# Questions about a nanobody against a DUF4783 domain-containing protein

The target is a DUF4783 domain-containing protein from unclassified Bacteroidota.

Target sequence: MPYINRNIQIITNKGILRIVVLMFFSTLLFNNNMQGQSINEIKTQCIKALQTNNIDNFVSTFSNPIEIALPEKENSYSKIQAQEVMRKFLKENKTKSFKVKQSGKSTGGSEFVIAILKTESNIEYQLYLLITNSDNKANLHLVEFELNDE

Starting nanobody, the first reference: DVQLVESGGGLVHPGGSLRLSCAASGRTSSLKTAGWFRQAPGKDREFVAAIRLSDGSTYYADSVQGRFTISRDNDKNSVYLQMNSLKPEDTAVYYCAAGRFRTRVARPEVYQYWGRGTQVTVSS

In silico complex, binder last:
Amino acid sequence: MPYINRNIQIITNKGILRIVVLMFFSTLLFNNNMQGQSINEIKTQCIKALQTNNIDNFVSTFSNPIEIALPEKENSYSKIQAQEVMRKFLKENKTKSFKVKQSGKSTGGSEFVIAILKTESNIEYQLYLLITNSDNKANLHLVEFELNDE
Amino acid sequence: DVQLVESGGGLVHPGGSLRLSCAASGRTSSLKTAGWFRQAPGKDREFVAAIRLSDGSTYYADSVQGRFTISRDNDKNSVYLQMNSLKPEDTAVYYCAAGRFRTRVARPEVYQYWGRGTQVTVSS
Repeated sequence: MPYINRNIQIITNKGILRIVVLMFFSTLLFNNNMQGQSINEIKTQCIKALQTNNIDNFVSTFSNPIEIALPEKENSYSKIQAQEVMRKFLKENKTKSFKVKQSGKSTGGSEFVIAILKTESNIEYQLYLLITNSDNKANLHLVEFELNDE
Repeated sequence: DVQLVESGGGLVHPGGSLRLSCAASGRTSSLKTAGWFRQAPGKDREFVAAIRLSDGSTYYADSVQGRFTISRDNDKNSVYLQMNSLKPEDTAVYYCAAGRFRTRVARPEVYQYWGRGTQVTVSS
């Protein structure tokens, strides 16, 4: 009986070790993805995502809560609500051209971007982004679209 | 490309009044909001008042509501802060600010242009 119990225990331990290692690597990957992004990395991600119509990459930058101002409404949203609002808006307003007019540092180490976004339907927006640290994690904190009536 | 110059600061007794002025020059047509912030020694810069340039809506910090009035003169590209019933705790450097964001006007991060500041001292 001891040999059968030892063999069963050895096989079980190898399977458990593989499961623990997989969980450990998965945890490390998630933690790495949630940490380490700087304000400059988030700013670049926001710009590139809008330039390429990658809505998921844009809304993944959102803080909780986030301030959104669109031409017809303005609110503070939870991250999940903001992602739904912004996905709907960006599906209806796909980027044709995108031009950064100004970017720089603001108070408290925040950074801002001011851009002109022209849609495929030739609507032109002034776009304003504010990227800020909260709890040692950079996120998009404010996004504003305003009609450019020039 | 926008410059802001404050004036009107000074020394005043408690209960007195001062009027601050902020003259803007340069490419002012893109501005959406103008406001006043203040900073006392050893403290963070704090919001005082703002005006939305599109519709004239005004916003005030709770500590100054009813005592301070923000206004504008479009012909002079100027914004004013009338300060009445001044208290010693109003002592600070007052900064004019202007920005291209139209929302969250109490946040200093939404203002791209700042003046150098003017000292207000309320003391007996």

Nobody has measured binding here: every structure and every outcome below is computed by a structure prediction model. Residues are numbered sequentially along each chain.

## Arg102Asn + Tyr113Ile

Both residues sit in CDR3 of the binder. Arg102 forms a salt bridge with the target's Glu144, bonds to that residue through its own backbone, and reaches the backbone of Leu70 with its side chain. Tyr113 has no real target contact. Could you kindly advise me whether this pair of changes weakens or strengthens the predicted grip of the binder on the target?

Weakens it, according to the model, so the starting design remains the reference. The candidate has no reliable predicted placement, so its new contacts can't be read. Asparagine is shorter than arginine and carries no charge to pair with Glu144, which may be part of the reason, though the two changes are not separated.

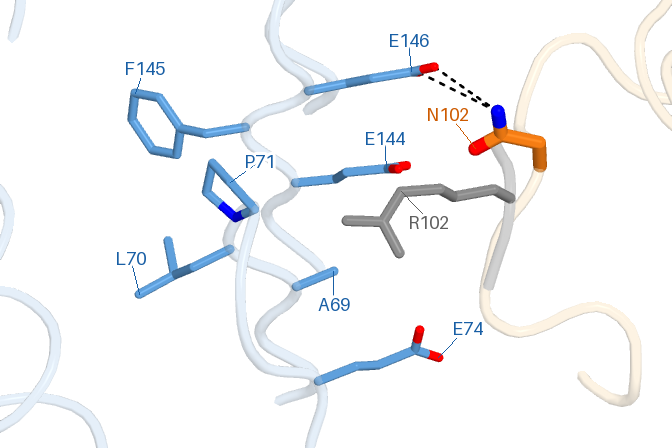
Arg102Asn in close-up, with the old side chain gray, the new one orange and target residues in blue, among them Leu70, Glu74, Glu144 and Glu146. Only one of the repeated predictions is pictured each time, with dashes for its possible hydrogen bonds; the discussion ignores those that don't recur across predictions.

## Val110Arg

Val110, late in CDR3, only grazes the target's Leu130 and Leu142. Does Val110Arg strengthen how the binder is predicted to hold onto the target?

No, predicted binding gets weaker, and the reference is unchanged. Again the model finds no placement it trusts. A large, charged side chain may be a poor neighbor for two leucines in this pose.

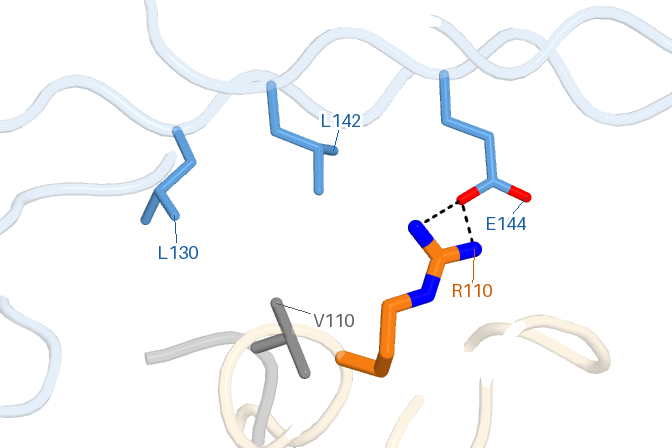
Val110Arg in close-up, with the target's Leu130, Leu142 and Glu144.

## Glu109Ser

Glu109, also in CDR3, bonds through its backbone to the target's Ser106 and lies against Ser110 and Leu130. We would like to know, if possible, whether the Glu109Ser candidate should be considered a predicted downgrade from the reference.

Yes, a downgrade by the model's ranking, and the reference stays. The pose is too uncertain to show what Ser109 touches. Serine is smaller and uncharged, so it probably offers the target less surface.

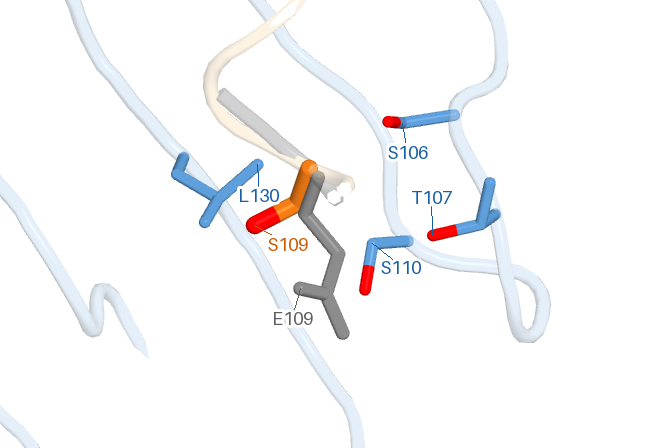
Glu109Ser laid onto the earlier design's pose, with the target's Ser106, Thr107, Ser110 and Leu130.

## Lys32Arg + Thr103Leu

Lys32, in CDR1, pairs its positive charge with the target's Glu146. Thr103, in CDR3, rests on Glu74. Could you kindly advise me whether these two changes together weaken or strengthen the predicted grip?

Strengthen it, the model says, and this candidate becomes the reference. Arg32 keeps the salt bridge with Glu146. Leu103 now lies against Glu67, Ile68, Ala69, Glu74, Leu142 and Glu144, and its backbone bonds to Glu144, while Arg102 loses its bond to the backbone of Leu70. Leucine's larger, apolar side chain plausibly suits Ile68, Ala69 and Leu142, but the changes arrive together and the gain can't be assigned to either.

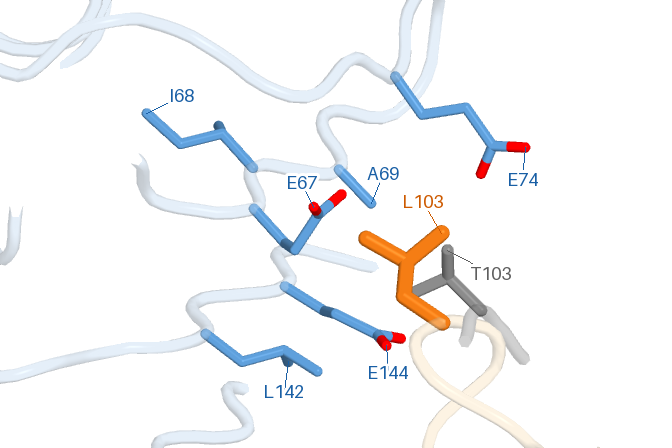
Thr103Leu in close-up, with the target's Glu67, Ile68, Ala69, Glu74, Leu142 and Glu144.

## Arg107Phe

Arg107 sits in CDR3 and has no steady contact with the target. Does Arg107Phe strengthen how the binder is predicted to hold on?

Yes, predicted binding is much stronger, and the candidate becomes the reference. Phe107 settles against the target's Thr107, and the whole pose shifts. Arg32 now bonds to the backbone of Leu147, Arg100 bonds to Asn148, and Phe101 meets Ile114; Leu103 and Arg104 both leave Glu67. One contact with a threonine seems too little for so large a gain, so the shifted pose probably matters more.

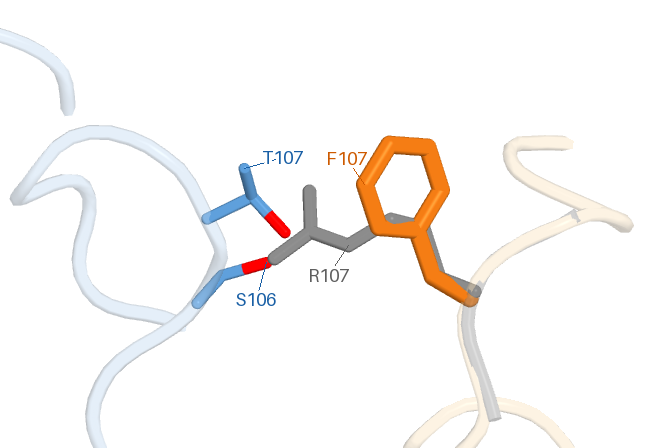
Arg107Phe, with the old binder laid onto the new pose, beside the target's Ser106 and Thr107.

## Ser30Arg

Ser30, in CDR1, bonds to the backbone of the target's Asp149. We would like to know, if possible, whether the Ser30Arg candidate should be considered a predicted downgrade from the reference.

No, essentially a lateral move in the model's ranking, and the reference is kept. Arg30 forms a salt bridge with Asp149 and lies along Leu147 and Glu150. Meanwhile Arg32 loses its bond to the backbone of Leu147, and Arg102 its bond to the backbone of Lys73. The new charge pairing may simply be offset by these losses.

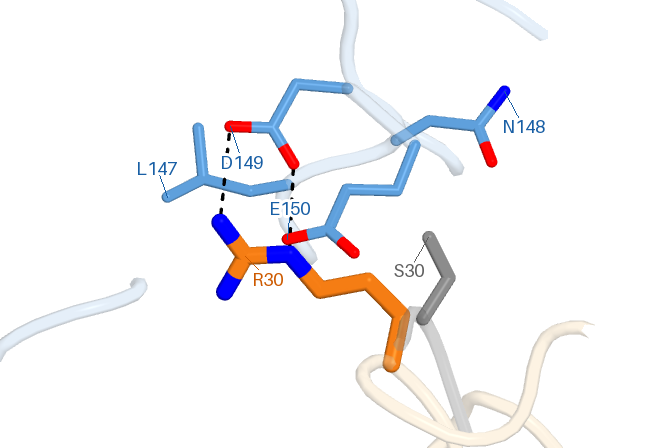
Ser30Arg in close-up, with the target's Leu147, Asn148, Asp149 and Glu150.

## Arg27His

Arg27, at the start of CDR1, lies against the target's Glu150. Could you kindly advise me whether Arg27His weakens or strengthens the predicted grip?

Neither: the modelled grip is essentially unchanged, and the reference stays. His27 scarcely reaches Glu150. Since little is lost with the contact, it probably contributes little.

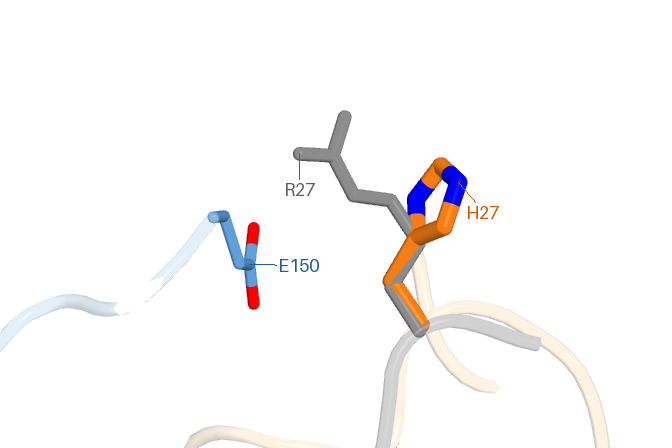
Arg27His in close-up, with the target's Glu150.

## Arg100Thr + Phe101Met + Arg102Lys + Leu103Ile

These four neighbors form the heart of CDR3. Arg100 touches the target's Gln126, Asn148 and Glu150, the last through a salt bridge. Phe101 covers Ile114, Gln126, Leu127, Tyr128 and Glu144. Arg102 pairs with Glu74 and Glu146 and bonds to the backbones of Leu70 and Lys73. Leu103 nestles among Ala69, Glu74, Leu142 and Glu144. Does changing all four strengthen the predicted hold?

No, predicted binding gets much weaker, and the reference stands. Thr100 keeps only Gln126, and Met101 loses Ile114. Lys102 gives up the salt bridge with Glu74 and the bond to Lys73, while Ile103 keeps every contact of Leu103. The thinner charge pairing may contribute, but no single change can be blamed.

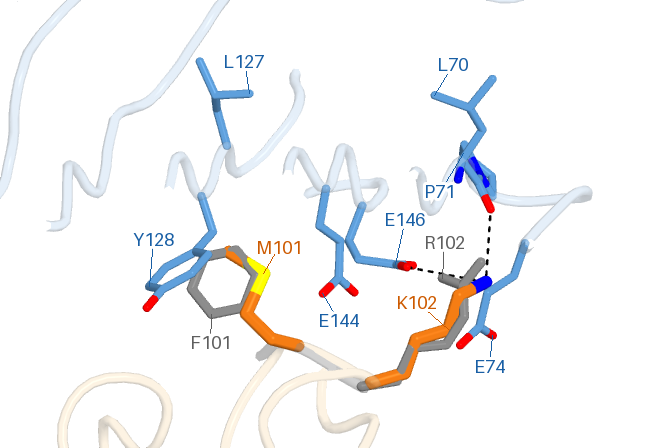
Phe101Met and Arg102Lys in close-up, with target residues including Leu70, Glu74, Leu127, Tyr128 and Glu146.

## Arg104Lys + Glu109Thr

Arg104 and Glu109, both in CDR3, each bond to the target's Ser106 and Tyr128. Arg104 also lies against Leu130 and Leu142, and Glu109 against Phe112. We would like to know, if possible, whether this candidate should be considered a predicted downgrade from the reference.

Yes, a steep one by the model's ranking, and the reference is unchanged. No dependable pose emerges, so the new contacts are unknown. Threonine is shorter than glutamate and uncharged, which may cost the bonds at 109, but the part played by Lys104 can't be separated.

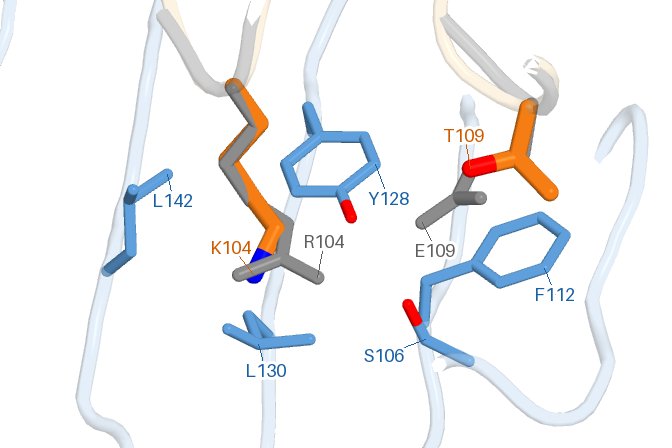
Arg104Lys and Glu109Thr laid onto the earlier design's pose, with the target's Ser106, Phe112, Tyr128, Leu130 and Leu142.

## Ser30Arg + Arg100Tyr

Ser30 holds the backbone of the target's Asp149, and Arg100 touches Gln126, Asn148 and Glu150. Could you kindly advise me whether this pair weakens or strengthens the predicted grip?

Neither, as far as the model can tell, and the reference stays. Arg30 forms a salt bridge with Asp149, Tyr100 keeps only Gln126, and the binder's Ser29 gains a bond to Glu150. The charge pair gained at 30 may make up for the one lost at 100.

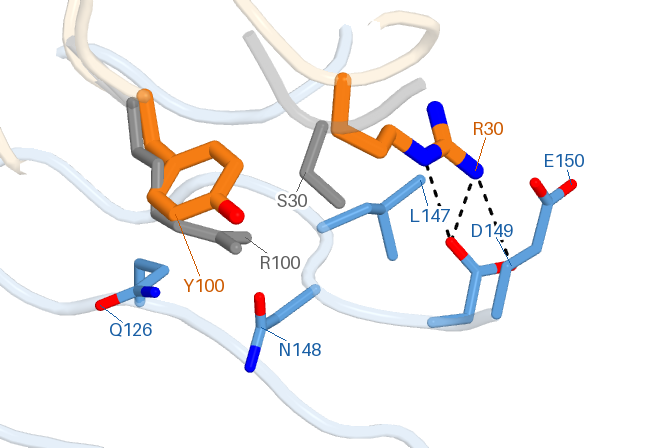
Ser30Arg and Arg100Tyr in close-up, with the target's Gln126, Leu147, Asn148, Asp149 and Glu150.

## Arg102Tyr + Glu109Lys

Arg102 pairs with the target's Glu74 and Glu146, and Glu109 bonds to Ser106 and Tyr128. Does changing both strengthen the predicted hold?

No, predicted binding gets far weaker, and the reference remains. The binder takes up a different pose in which Tyr102 has no steady target contact, while Lys109 forms salt bridges with Glu144 and Glu146. Tyrosine has no positive charge to offer the glutamates, a likely handicap, though the changes are not tested apart.

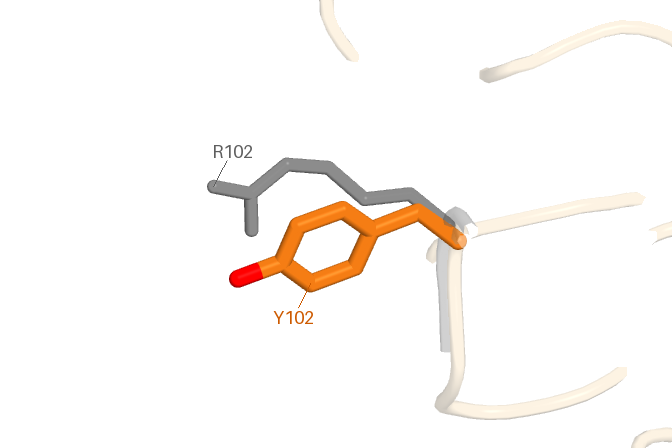
Arg102Tyr, with the old binder laid onto the new pose; no target residue is close enough to be drawn.

## Ser30His

Ser30 again starts with its bond to the backbone of the target's Asp149. We would like to know, if possible, whether the Ser30His candidate should be considered a predicted downgrade from the reference.

No, essentially a lateral move in the prediction, and the reference is kept. His30 trades Asp149 for a bond to Glu150, which it also lies against. One polar contact replacing another may explain the even result.

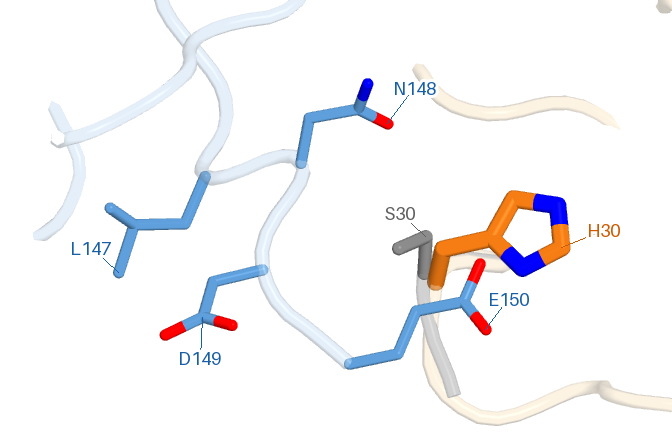
Ser30His in close-up, with the target's Leu147, Asn148, Asp149 and Glu150.

## Arg27Lys

Arg27 lies against the target's Glu150. Could you kindly advise me whether Arg27Lys weakens or strengthens the predicted grip?

Neither: the modelled grip hardly changes, and the reference stays. Lys27 keeps the positive charge but only brushes Glu150, which suggests that this contact matters little.

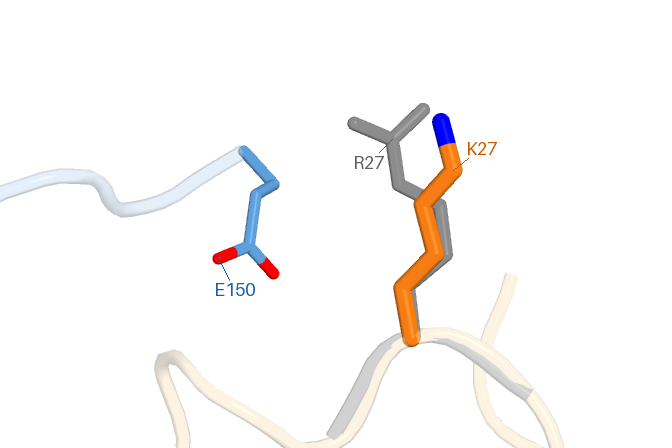
Arg27Lys in close-up, with the target's Glu150.

## Arg102Gln

Arg102 has salt bridges with the target's Glu74 and Glu146, side-chain bonds to the backbones of Leu70 and Lys73, and a bond from its own backbone to Glu144. Does Arg102Gln strengthen the predicted hold?

No, predicted binding gets weaker, and the reference stands. Gln102 keeps the backbone bond to Glu144 and a side-chain bond to Glu146, but the salt bridges and the reach to Leu70 and Lys73 are gone. Glutamine is polar but neutral, so lost charge pairing is the likely reason, and here the change stands alone.

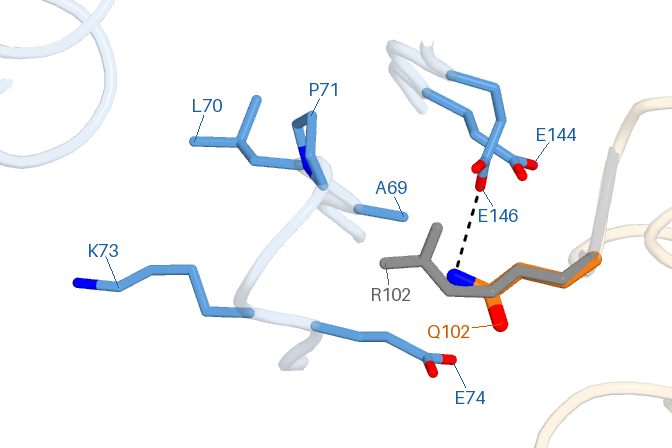
Arg102Gln in close-up, with target residues including Leu70, Lys73, Glu74, Glu144 and Glu146.

## Ser30Ile + Leu103Tyr + Phe107Met + Gln112Asn

Ser30 bonds to the backbone of the target's Asp149, Leu103 sits among Ala69, Glu74, Leu142 and Glu144, Phe107 meets Thr107, and Gln112 only grazes Ile114 and Gln126. We would like to know, if possible, whether this candidate should be considered a predicted downgrade from the reference.

Yes, a downgrade in the model's ranking, and the reference stays. Ile30 loses the bond to Asp149, as an apolar side chain must. Tyr103 and Met107 keep their predecessors' contacts, and Asn112 still only grazes Gln126. Elsewhere, Arg104 loses its bond to Tyr128. The contacts don't show which change does the harm.

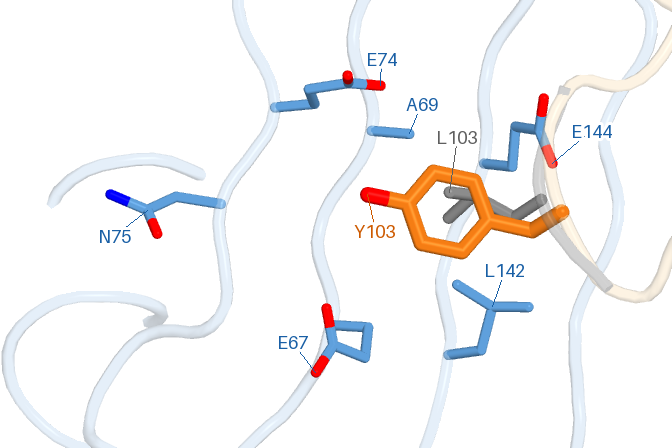
Leu103Tyr in close-up, with the target's Glu67, Ala69, Glu74, Asn75, Leu142 and Glu144.

## Ser30Arg + Asp55Glu + Val110Lys + Gln112Asn

Ser30 bonds to the backbone of the target's Asp149, Asp55 in CDR2 has no steady contact, Val110 lies on Tyr128, and Gln112 grazes Ile114 and Gln126. Could you kindly advise me whether these four changes weaken or strengthen the predicted grip?

Strengthen it, by the model's ranking, and the candidate becomes the reference. Arg30 pairs with Asp149 and lies on Leu147; Lys110 stays on Tyr128 and adds a salt bridge with Glu144; Asn112 bonds to Gln126; Glu55 still touches nothing steadily. Arg104 also gains a salt bridge with Glu67. Added positive charge facing acidic residues probably helps, but the credit is shared.

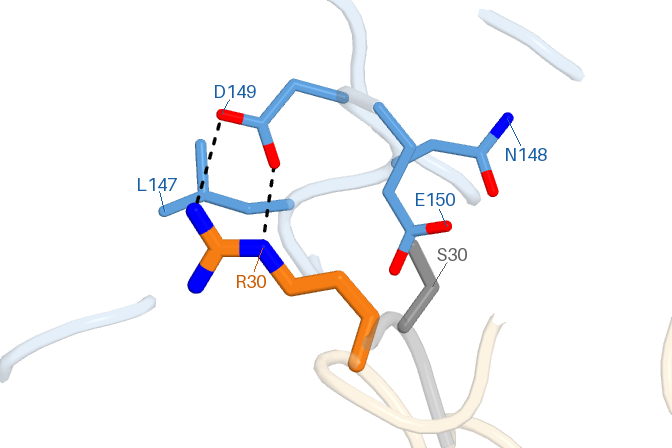
Ser30Arg in close-up, with the target's Leu147, Asn148, Asp149 and Glu150.

## The final design

This last reference is the best design overall, and it is predicted to bind far better than the starting one.

Final sequence: DVQLVESGGGLVHPGGSLRLSCAASGRTSRLRTAGWFRQAPGKDREFVAAIRLSEGSTYYADSVQGRFTISRDNDKNSVYLQMNSLKPEDTAVYYCAAGRFRLRVAFPEKYNYWGRGTQVTVSS

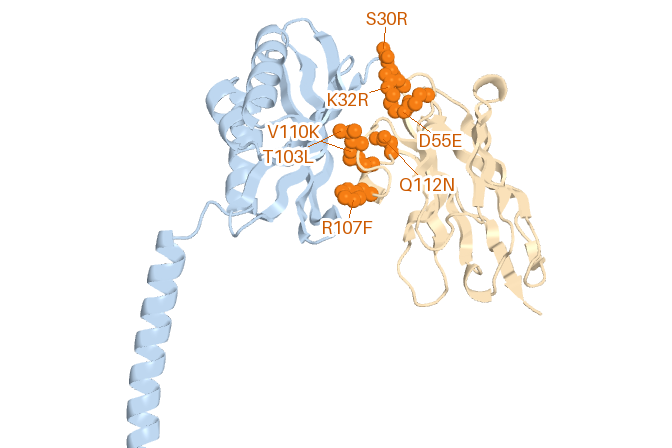
The whole final complex, with the target pale blue, the binder pale orange, and the side chains that differ from the start shown as orange spheres.

## What does this target want from a binder?

The predictions favor a CDR3 that brings positive charge and apolar surface together. Position 102 wants arginine, facing Glu74, Glu144 and Glu146: glutamine alone is predicted to weaken binding, and asparagine, lysine and tyrosine appear only in candidates that lose ground. Position 103 suits an apolar side chain such as leucine, beside Ala69 and Leu142, and Phe101 covers a neighboring patch around Leu127 and Tyr128. Phenylalanine at 107 brings the clearest single gain.

Glutamate at 109 is best kept, since serine alone does worse and threonine and lysine occur only in failing combinations. Arg104 also looks worth keeping, though it is never tested alone. Position 110 depends on the pose: arginine fails early, while lysine belongs to a later, successful combination.

In CDR1, Arg32 faces Glu146. Position 30 tolerates arginine or histidine near Asp149 and Glu150, and position 27 is forgiving. What the predictions advise against is giving up the positive charge at 102 or shortening the side chain at 109.